# Mutating a minibinder against a bacterial flavoprotein domain-containing protein

Target sequence: MSKAVTPRWAWALTGSGHFFNECIELVRQLEHVDLFVSKAAGEVLRQYKQKLDLPKTARVYKDTAASSPQVGYFYHGVYHTLVVAPATSNIVAKFVYGISDNLASNVFAQAGKCRVPSIVFACDTAPELLTRSPDGMVKVFPRRIDLENTEKLKTFEATQVAESLSELKEFIARRRSDLKVA

Starting binder, 94 residues: HLFALQFTRKQLAYQIALLDRELRRRGGRDDPDTRELAEARRTLQAKLDEAGARPHVSIEVDPAMIDILGDVQGQFQYENLFEDDDEMEALVRQ

This is the structural model for those sequences.
């Protein structure tokens, strides 16, 4: 058997009050996923005691200084696709303005430099959303700047932006078919 | 092909500690996979020792080494997803 590294999914998970569990379920359906957990996503998981229940082929990297060498893996063909889902309006803004100051933004910047196809689920763009808060579910609305940043992100090379769970599923399925991966 | 990975000294010490933890979990098994882990550990330690006071260490690795390093960290961090950073620093001090 070849000693070559099996190409993997990179998946950056950011902290959102909506679509968070749905994105985790999509991760569970993939093989060979490296999950990059933002500090906010880690807090959501801890606060609600959520289990990832990932396949045995999965690996998890926390947003600490210890994980910066893994960002270098993009130079070496380790990752065939990056998914950022859910992607909050905050992380989308960082992507658009080229800010690389945390694990998820470093991963996105590195994927872009290496022309690794990226799928970003901009989860905050619907006209009205219910989101989780300490006091229960609350309504939120997208800000003009959040919508503008999302539209700008759609112009990035090698980048697809999903604005619904259905679109996210479609983009992932297309990558699996194009790459002939499970 | 060899691939360059960049580490700070602390990151390299952390990776060595992860390899040590995995070797201890295997309890001295004599099989090819465990020997590869031990070789990776020796390689990283030699590079750390060689670096002296330099703040960054570049290590050339083959694809098998990339897989080993990624796996030991990704499994440890998964197992310790809900632990704070103090536990990861305690691992390095061991």
């Amino acid at each position: 058997m070849s000693k070559a590294v099996t190409p993997r999914w990179a998946w950056a998970l950011t902290g959102s009050g909506h679509f968070f569990n749905e994105c985790i379920e999509l991760v569970r359906q993939l093989e060979h996923v490296d999950l990059f957990v933002s500090k906010a996503a880690g807090e959501v998981l801890r606060q609600y005691k959520q289990k990832l229940d990932l396949p045995k082929t999965a690996r998890v990297y926390k947003d600490t200084a210890a994980s910066s060498p893994q960002v270098g893996y993009f130079y070496h063909g380790v990752y065939h696709t990056l998914v950022v889902a859910p992607a909050t309006s905050n992380i989308v803004a960082k992507f658009v303005y080229g800010i690389s100051d945390n694990l998820a933004s470093n991963v996105f910047a590195q994927a872009g430099k290496c022309r690794v196809p990226s799928i970003v689920f901009a989860c905050d763009t619907a006209p009205e959303l219910l989101t989780r808060s300490p006091d229960g579910m609350v309504k939120v609305f997208p800000r003009r700047i959040d919508l503008e940043n999302t539209e700008k992100l759609k112009t990035f090379e090698a980048t697809q932006v999903a604005e619904s769970l259905s679109e996210l599923k479609e983009f992932i399925a297309r990558r699996r078919s194009d790459l002939k991966v499970a | 092909h060899l691939f360059a990975l960049q580490f700070t000294r602390k990151q390299l010490a952390y990776q060595i500690a992860l390899l040590d933890r995995e070797l201890r979990r295997r309890g001295g098994r004599d099989d090819p996979d465990t020997r590869e882990l031990a070789e990776a550990r020796r390689t990283l330690q030699a590079k750390l020792d060689e670096a002296g006071a330099r703040p960054h260490v570049s290590i050339e690795v083959d694809p098998a080494m990339i897989d080993i390093l990624g796996d030991v960290q990704g499994q440890f961090q998964y197992e310790n997803l809900f632990e704070d950073d103090d536990e990861m620093e305690a691992l390095v001090r061991q």

The site on this bacterial flavoprotein domain-containing protein centred on a strand, R59 to K62, which lay against the binder's third helix. To one side, target L45, R46, L52 and L54 met the end of that helix and the following loop. To the other, target P69, Y73 and H76 met the binder's first strand. All structures and binding effects here are model predictions, so experiments might show something different.

## Trial 1: Y78F

Y78F, in the binder's third helix, made predicted affinity much lower. Phenylalanine kept tyrosine's packing against target L52, L54 and V60, but without a hydroxyl it could not hydrogen bond to the L54 backbone. Binder L81 also lost contact with target V37. This suggested that position 78 needed a polar tip as well as a nonpolar body.

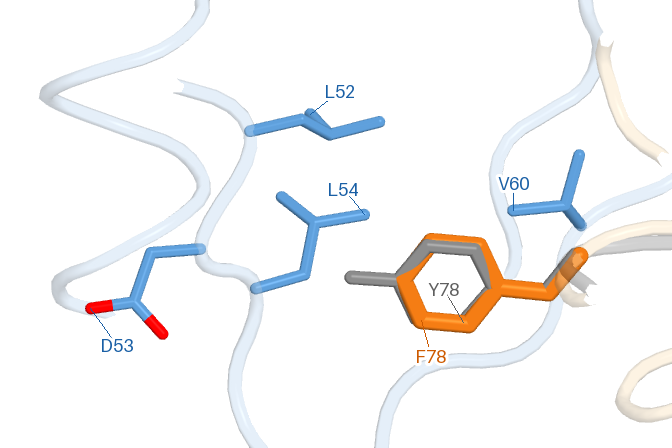
Binder Y78F near target L52, D53, L54 and V60, with the old side chain gray, the new one orange and target residues blue. Dashes in these pictures mark polar contacts in a single prediction; the discussion ignores those that don't recur across predictions.

## Trial 2: G74E

With G74E, in the same helix, the design was expected to be a far weaker binder. The glycine had made a backbone-to-backbone hydrogen bond with target V60, whereas the mutant could not be placed reliably on the target. Such a close approach probably left no room for a glutamate side chain.

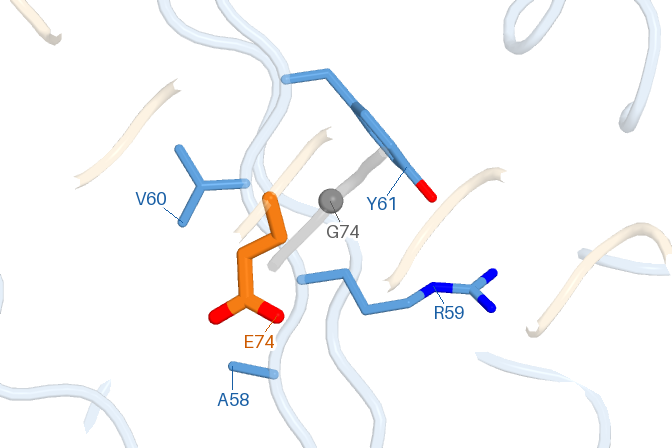
Binder G74E beside target A58, R59, V60 and Y61.

## Trial 3: G70F, D71W and Y78V

Predicted affinity fell sharply when G70F, D71W and Y78V were made together in the third helix. Originally, the G70 backbone hydrogen bonded to target Y61 and Y73, D71 only grazed target R59, and Y78 reached the target's L54 backbone. The mutant's binding position was too uncertain to interpret. Two bulky rings may have crowded the interface, and valine lacked a polar tip, but these effects could not be separated. The starting design remained the best design so far.

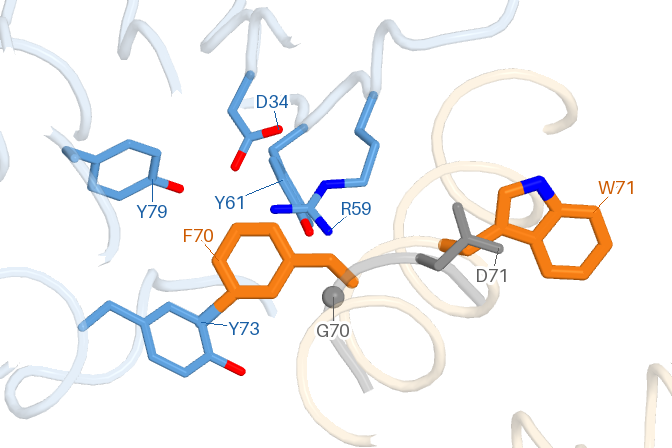
Binder G70F and D71W with target D34, R59, Y61, Y73 and Y79.

## Trial 4: Q77E

Q77E, also in the third helix, gave higher predicted affinity. Like glutamine, glutamate rested against target K62 and hydrogen bonded to its backbone, although the bond to target S67 disappeared. Elsewhere, binder Q11, D85 and M88 gained packing against target A66, T64 and K62, respectively, while binder Q73 lost its bond to the A66 backbone.

A negative charge beside a lysine may have helped, but no salt bridge appeared, so this remained an inference. The mutant became the best design so far.

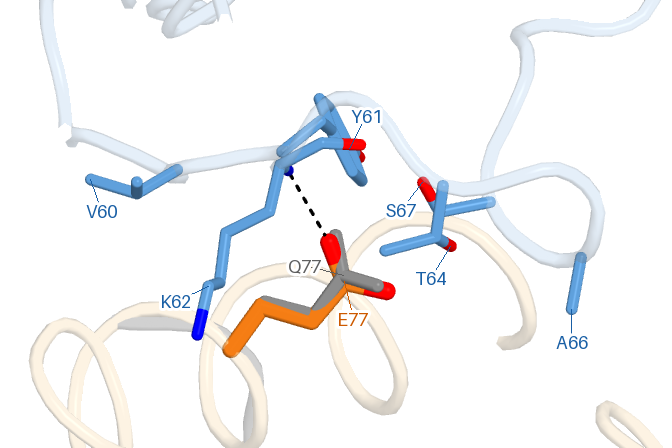
Binder Q77E among target V60, Y61, K62, T64, A66 and S67.

## Trial 5: P63A, I66M and Y78K

Adding P63A, I66M and Y78K along the third helix produced what was expected to be a stronger binder. Alanine gave up most of proline's contact with target V5. Isoleucine had touched only target Y73, whereas the longer methionine also reached H76 and V78, and its backbone hydrogen bonded to Y73.

At position 78, tyrosine had been bonding to the target backbone at D53 and L54. Lysine bonded instead to the backbone of P55, K56 and A58, and lay against L54, A58 and V60. Its hydrocarbon stem and charged tip plausibly supplied the combination that phenylalanine and valine lacked. Binder Q75 also gained a bond to the target's A58 backbone.

No mutation could be credited alone. All three were carried forward with Q77E as the best design so far.

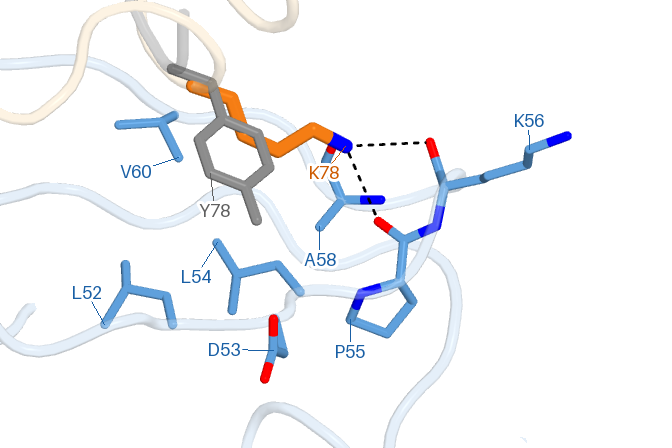
Binder Y78K with target L52, D53, L54, P55, K56, A58 and V60.

## Trial 6: F3P, Q75N and L81P

The combination of F3P, Q75N and L81P lowered predicted affinity. In the first strand, proline still touched target H76, as phenylalanine had. In the third helix, the shorter asparagine lost glutamine's bond to the target's A58 backbone. In the following loop, P81 lost leucine's packing against target L45 and L52, along with a backbone hydrogen bond to K62. Either set of losses could have mattered, and the mutations were dropped.

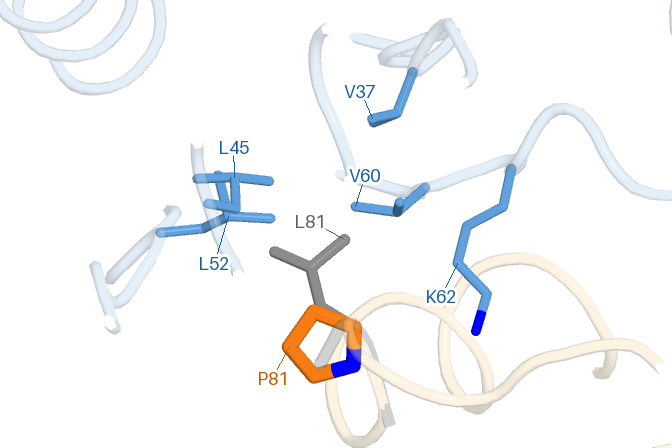
Binder L81P near target V37, L45, L52, V60 and K62.

## Trial 7: F7Y, E83L and D85E

F7Y, E83L and D85E together left predicted affinity about the same. The first-strand ring at position 7 still lay against target P69, and loop position 83 kept its backbone bond to target K62. In the fourth helix, glutamate reached target T64, which aspartate had only brushed. Losses elsewhere, including the bond from binder K78 to the target's K56 backbone, may have offset that gain. None of the three was kept.

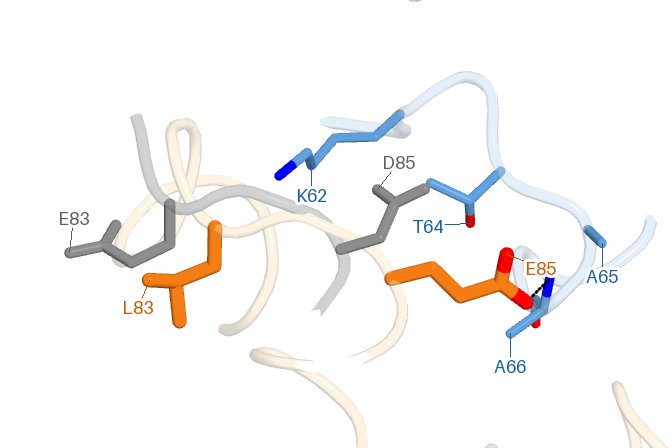
Binder D85E and E83L with target K62, T64, A65 and A66.

## Trial 8: D85E

On its own, D85E was expected to bind about as well as the best design so far. The longer side chain again packed against target T64, and binder Q11 picked up target A66, but a salt bridge between binder D71 and target R59 was lost. The extra reach brought no evident net benefit and was not retained.

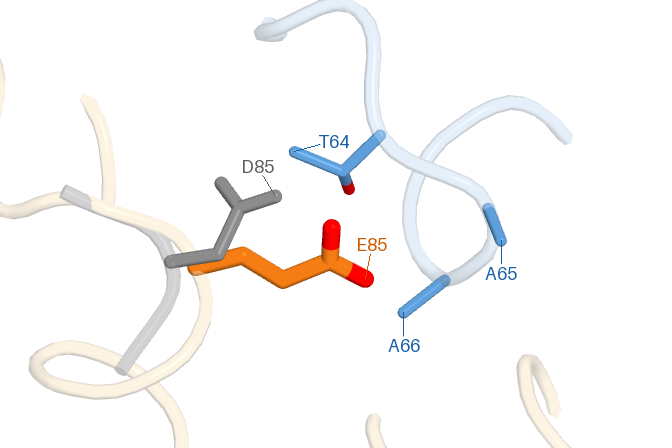
Binder D85E beside target T64, A65 and A66.

## Trial 9: E83L

Predicted affinity was essentially unchanged by E83L alone. Both residues bonded to target K62 through their backbone, which probably explained why an acidic side chain could be exchanged for a nonpolar one. Some packing by binder E77, K78 and F82 was lost without apparent cost. E83 stayed.

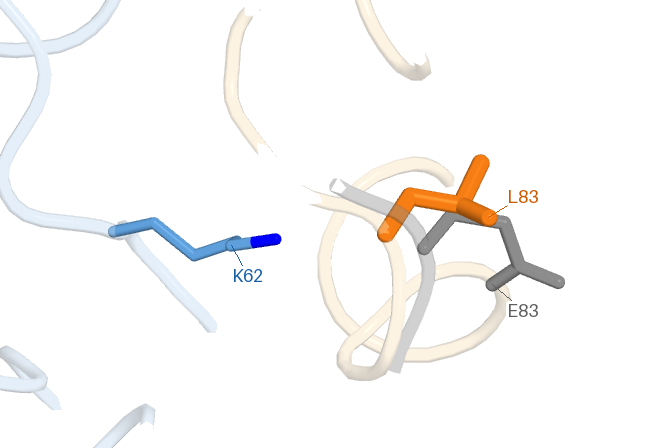
Binder E83L next to target K62.

## Trial 10: D62T

D62T, in the binder loop before the third helix, made no appreciable difference to predicted affinity. Neither aspartate nor threonine had lasting contact with the target, consistent with a position outside the interface. The mutation was set aside.

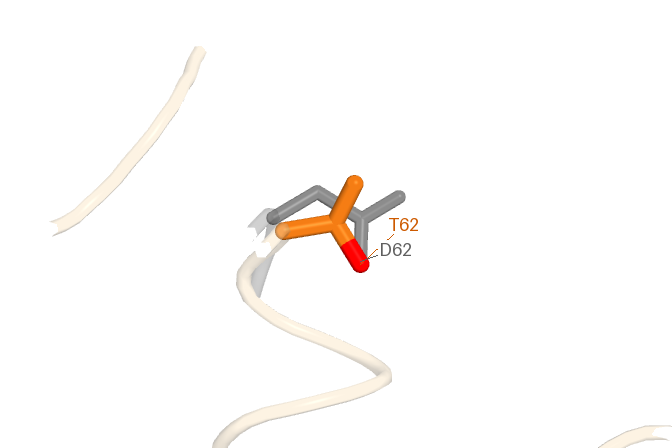
Binder D62T, with no target residue near enough to draw.

## Trial 11: M66K

The M66K mutant was expected to be a weaker binder. Lysine kept methionine's packing against target Y73 but lost H76, V78 and the backbone bond to Y73. Binder A4 also lost its backbone bond to target H76, and a new salt bridge from binder D33 to target K3 came with the loss of the one from binder D71 to target R59.

This largely aromatic and nonpolar patch probably suited an uncharged side chain, such as methionine or the original isoleucine, better than a charged one. M66 was retained.

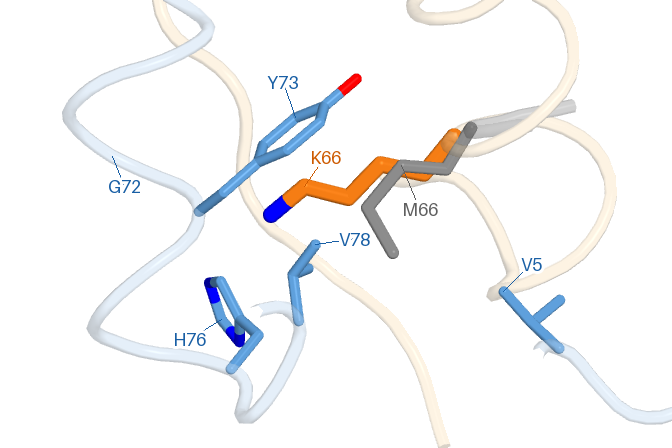
Binder M66K among target V5, G72, Y73, H76 and V78.

## Trial 12: F7Y, N80H and E83L

With F7Y, N80H and E83L combined, predicted affinity held roughly steady. Positions 7 and 83 kept their contacts with target P69 and K62, respectively. At the end of the third helix, H80 only skimmed target K62, where asparagine had made a backbone hydrogen bond. That bond seemed dispensable in this combination, and the best design so far was unchanged.

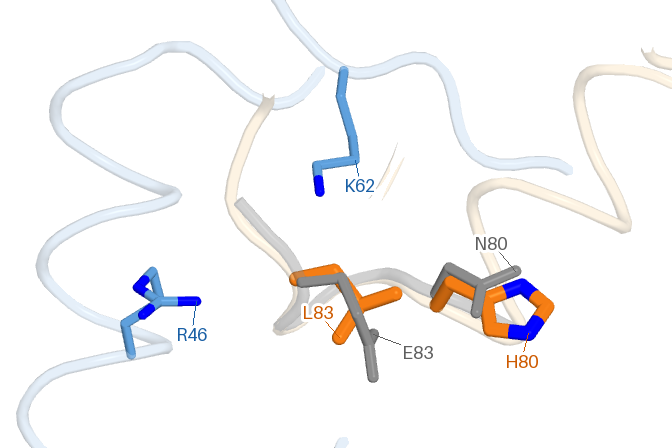
Binder E83L and N80H with target R46 and K62.

## Trial 13: N80H

N80H alone was expected to be neither a stronger nor a weaker binder. This time the backbone bond to target K62 survived, although binder F82 lost contact with target Q50. The side chain at position 80 appeared to matter little, and N80 stayed.

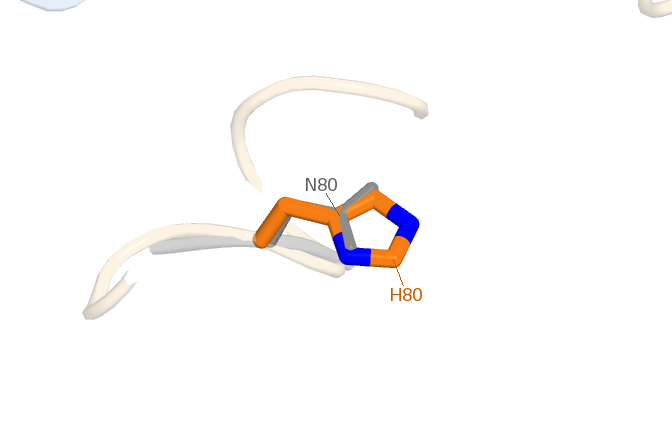
Binder N80H, drawn without target residues because none was close enough.

## Trial 14: P55E

Predicted affinity stayed about level with P55E, in a binder loop. Neither proline nor glutamate made persistent contact with the target, so the added charge had no obvious partner. It was not carried forward.

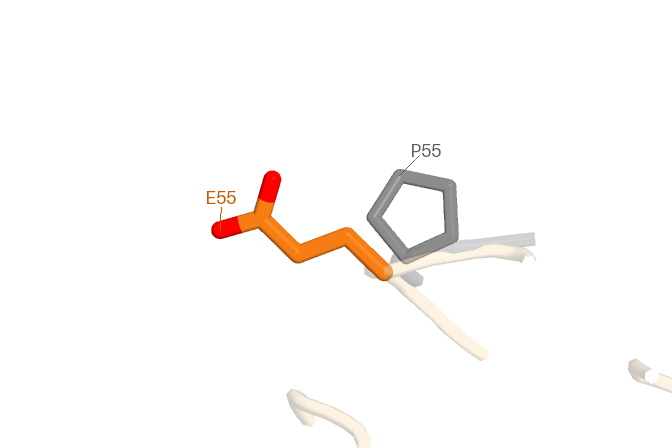
Binder P55E, with no target residue within drawing distance.

## Trial 15: F7Y

By itself, F7Y gave much the same predicted affinity. Either ring could rest against target P69, and the added hydroxyl found no hydrogen bond on the target. Binder M66 lost its backbone bond to target Y73 without a clear penalty. F7 was kept.

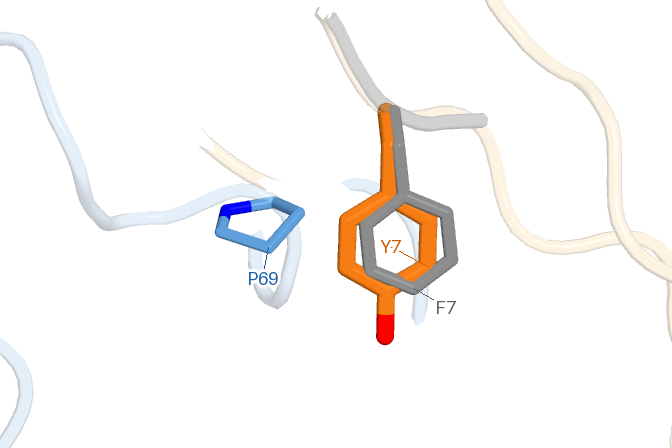
Binder F7Y against target P69.

## The overall best design

The overall best design came from trial 5 and carried P63A, I66M, Q77E and Y78K. It was expected to be a stronger binder than the starting design, and its interface was predicted with confidence.

Final binder sequence: HLFALQFTRKQLAYQIALLDRELRRRGGRDDPDTRELAEARRTLQAKLDEAGARPHVSIEVDAAMMDILGDVQGQFEKENLFEDDDEMEALVRQ

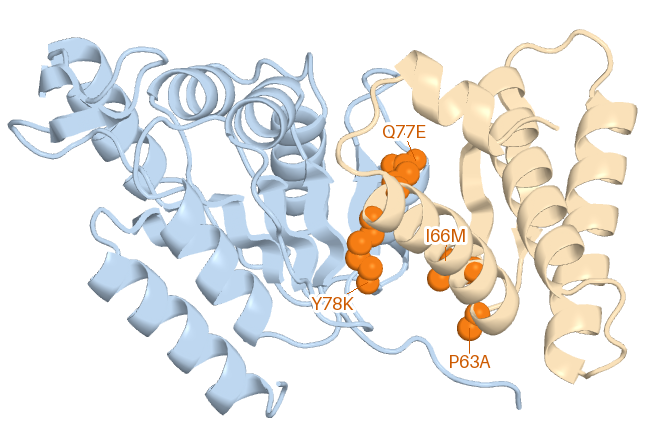
The whole final complex, with the target pale blue, the binder pale orange and side chains that differ from the start as orange spheres.

## What this target wants from a binder

The predictions favored a helix lying close against target R59 to K62. Glycine at binder position 74 appeared to allow that approach, and probably at 70 too, although 70 was never changed alone. Glutamate was preferred to glutamine at 77, beside target K62. Position 78 seemed to need a long side chain with a nonpolar body for target L54 and V60 and a hydrogen bond donor for the nearby backbone, as in tyrosine or lysine.

On the flanks, the predictions favored an uncharged, hydrophobic residue at binder position 66, with methionine spanning target Y73, H76 and V78. They also supported keeping binder Q75 at the target's A58 backbone and binder L81 against target L45 and L52, though these were only changed as part of a group. Either phenylalanine or tyrosine served at binder position 7, and the substitutions tried at 55, 62, 80, 83 and 85 made little difference.

The changes to avoid, by these predictions, were adding bulk at the helix glycines, removing the polar tip at 78 and placing lysine at 66.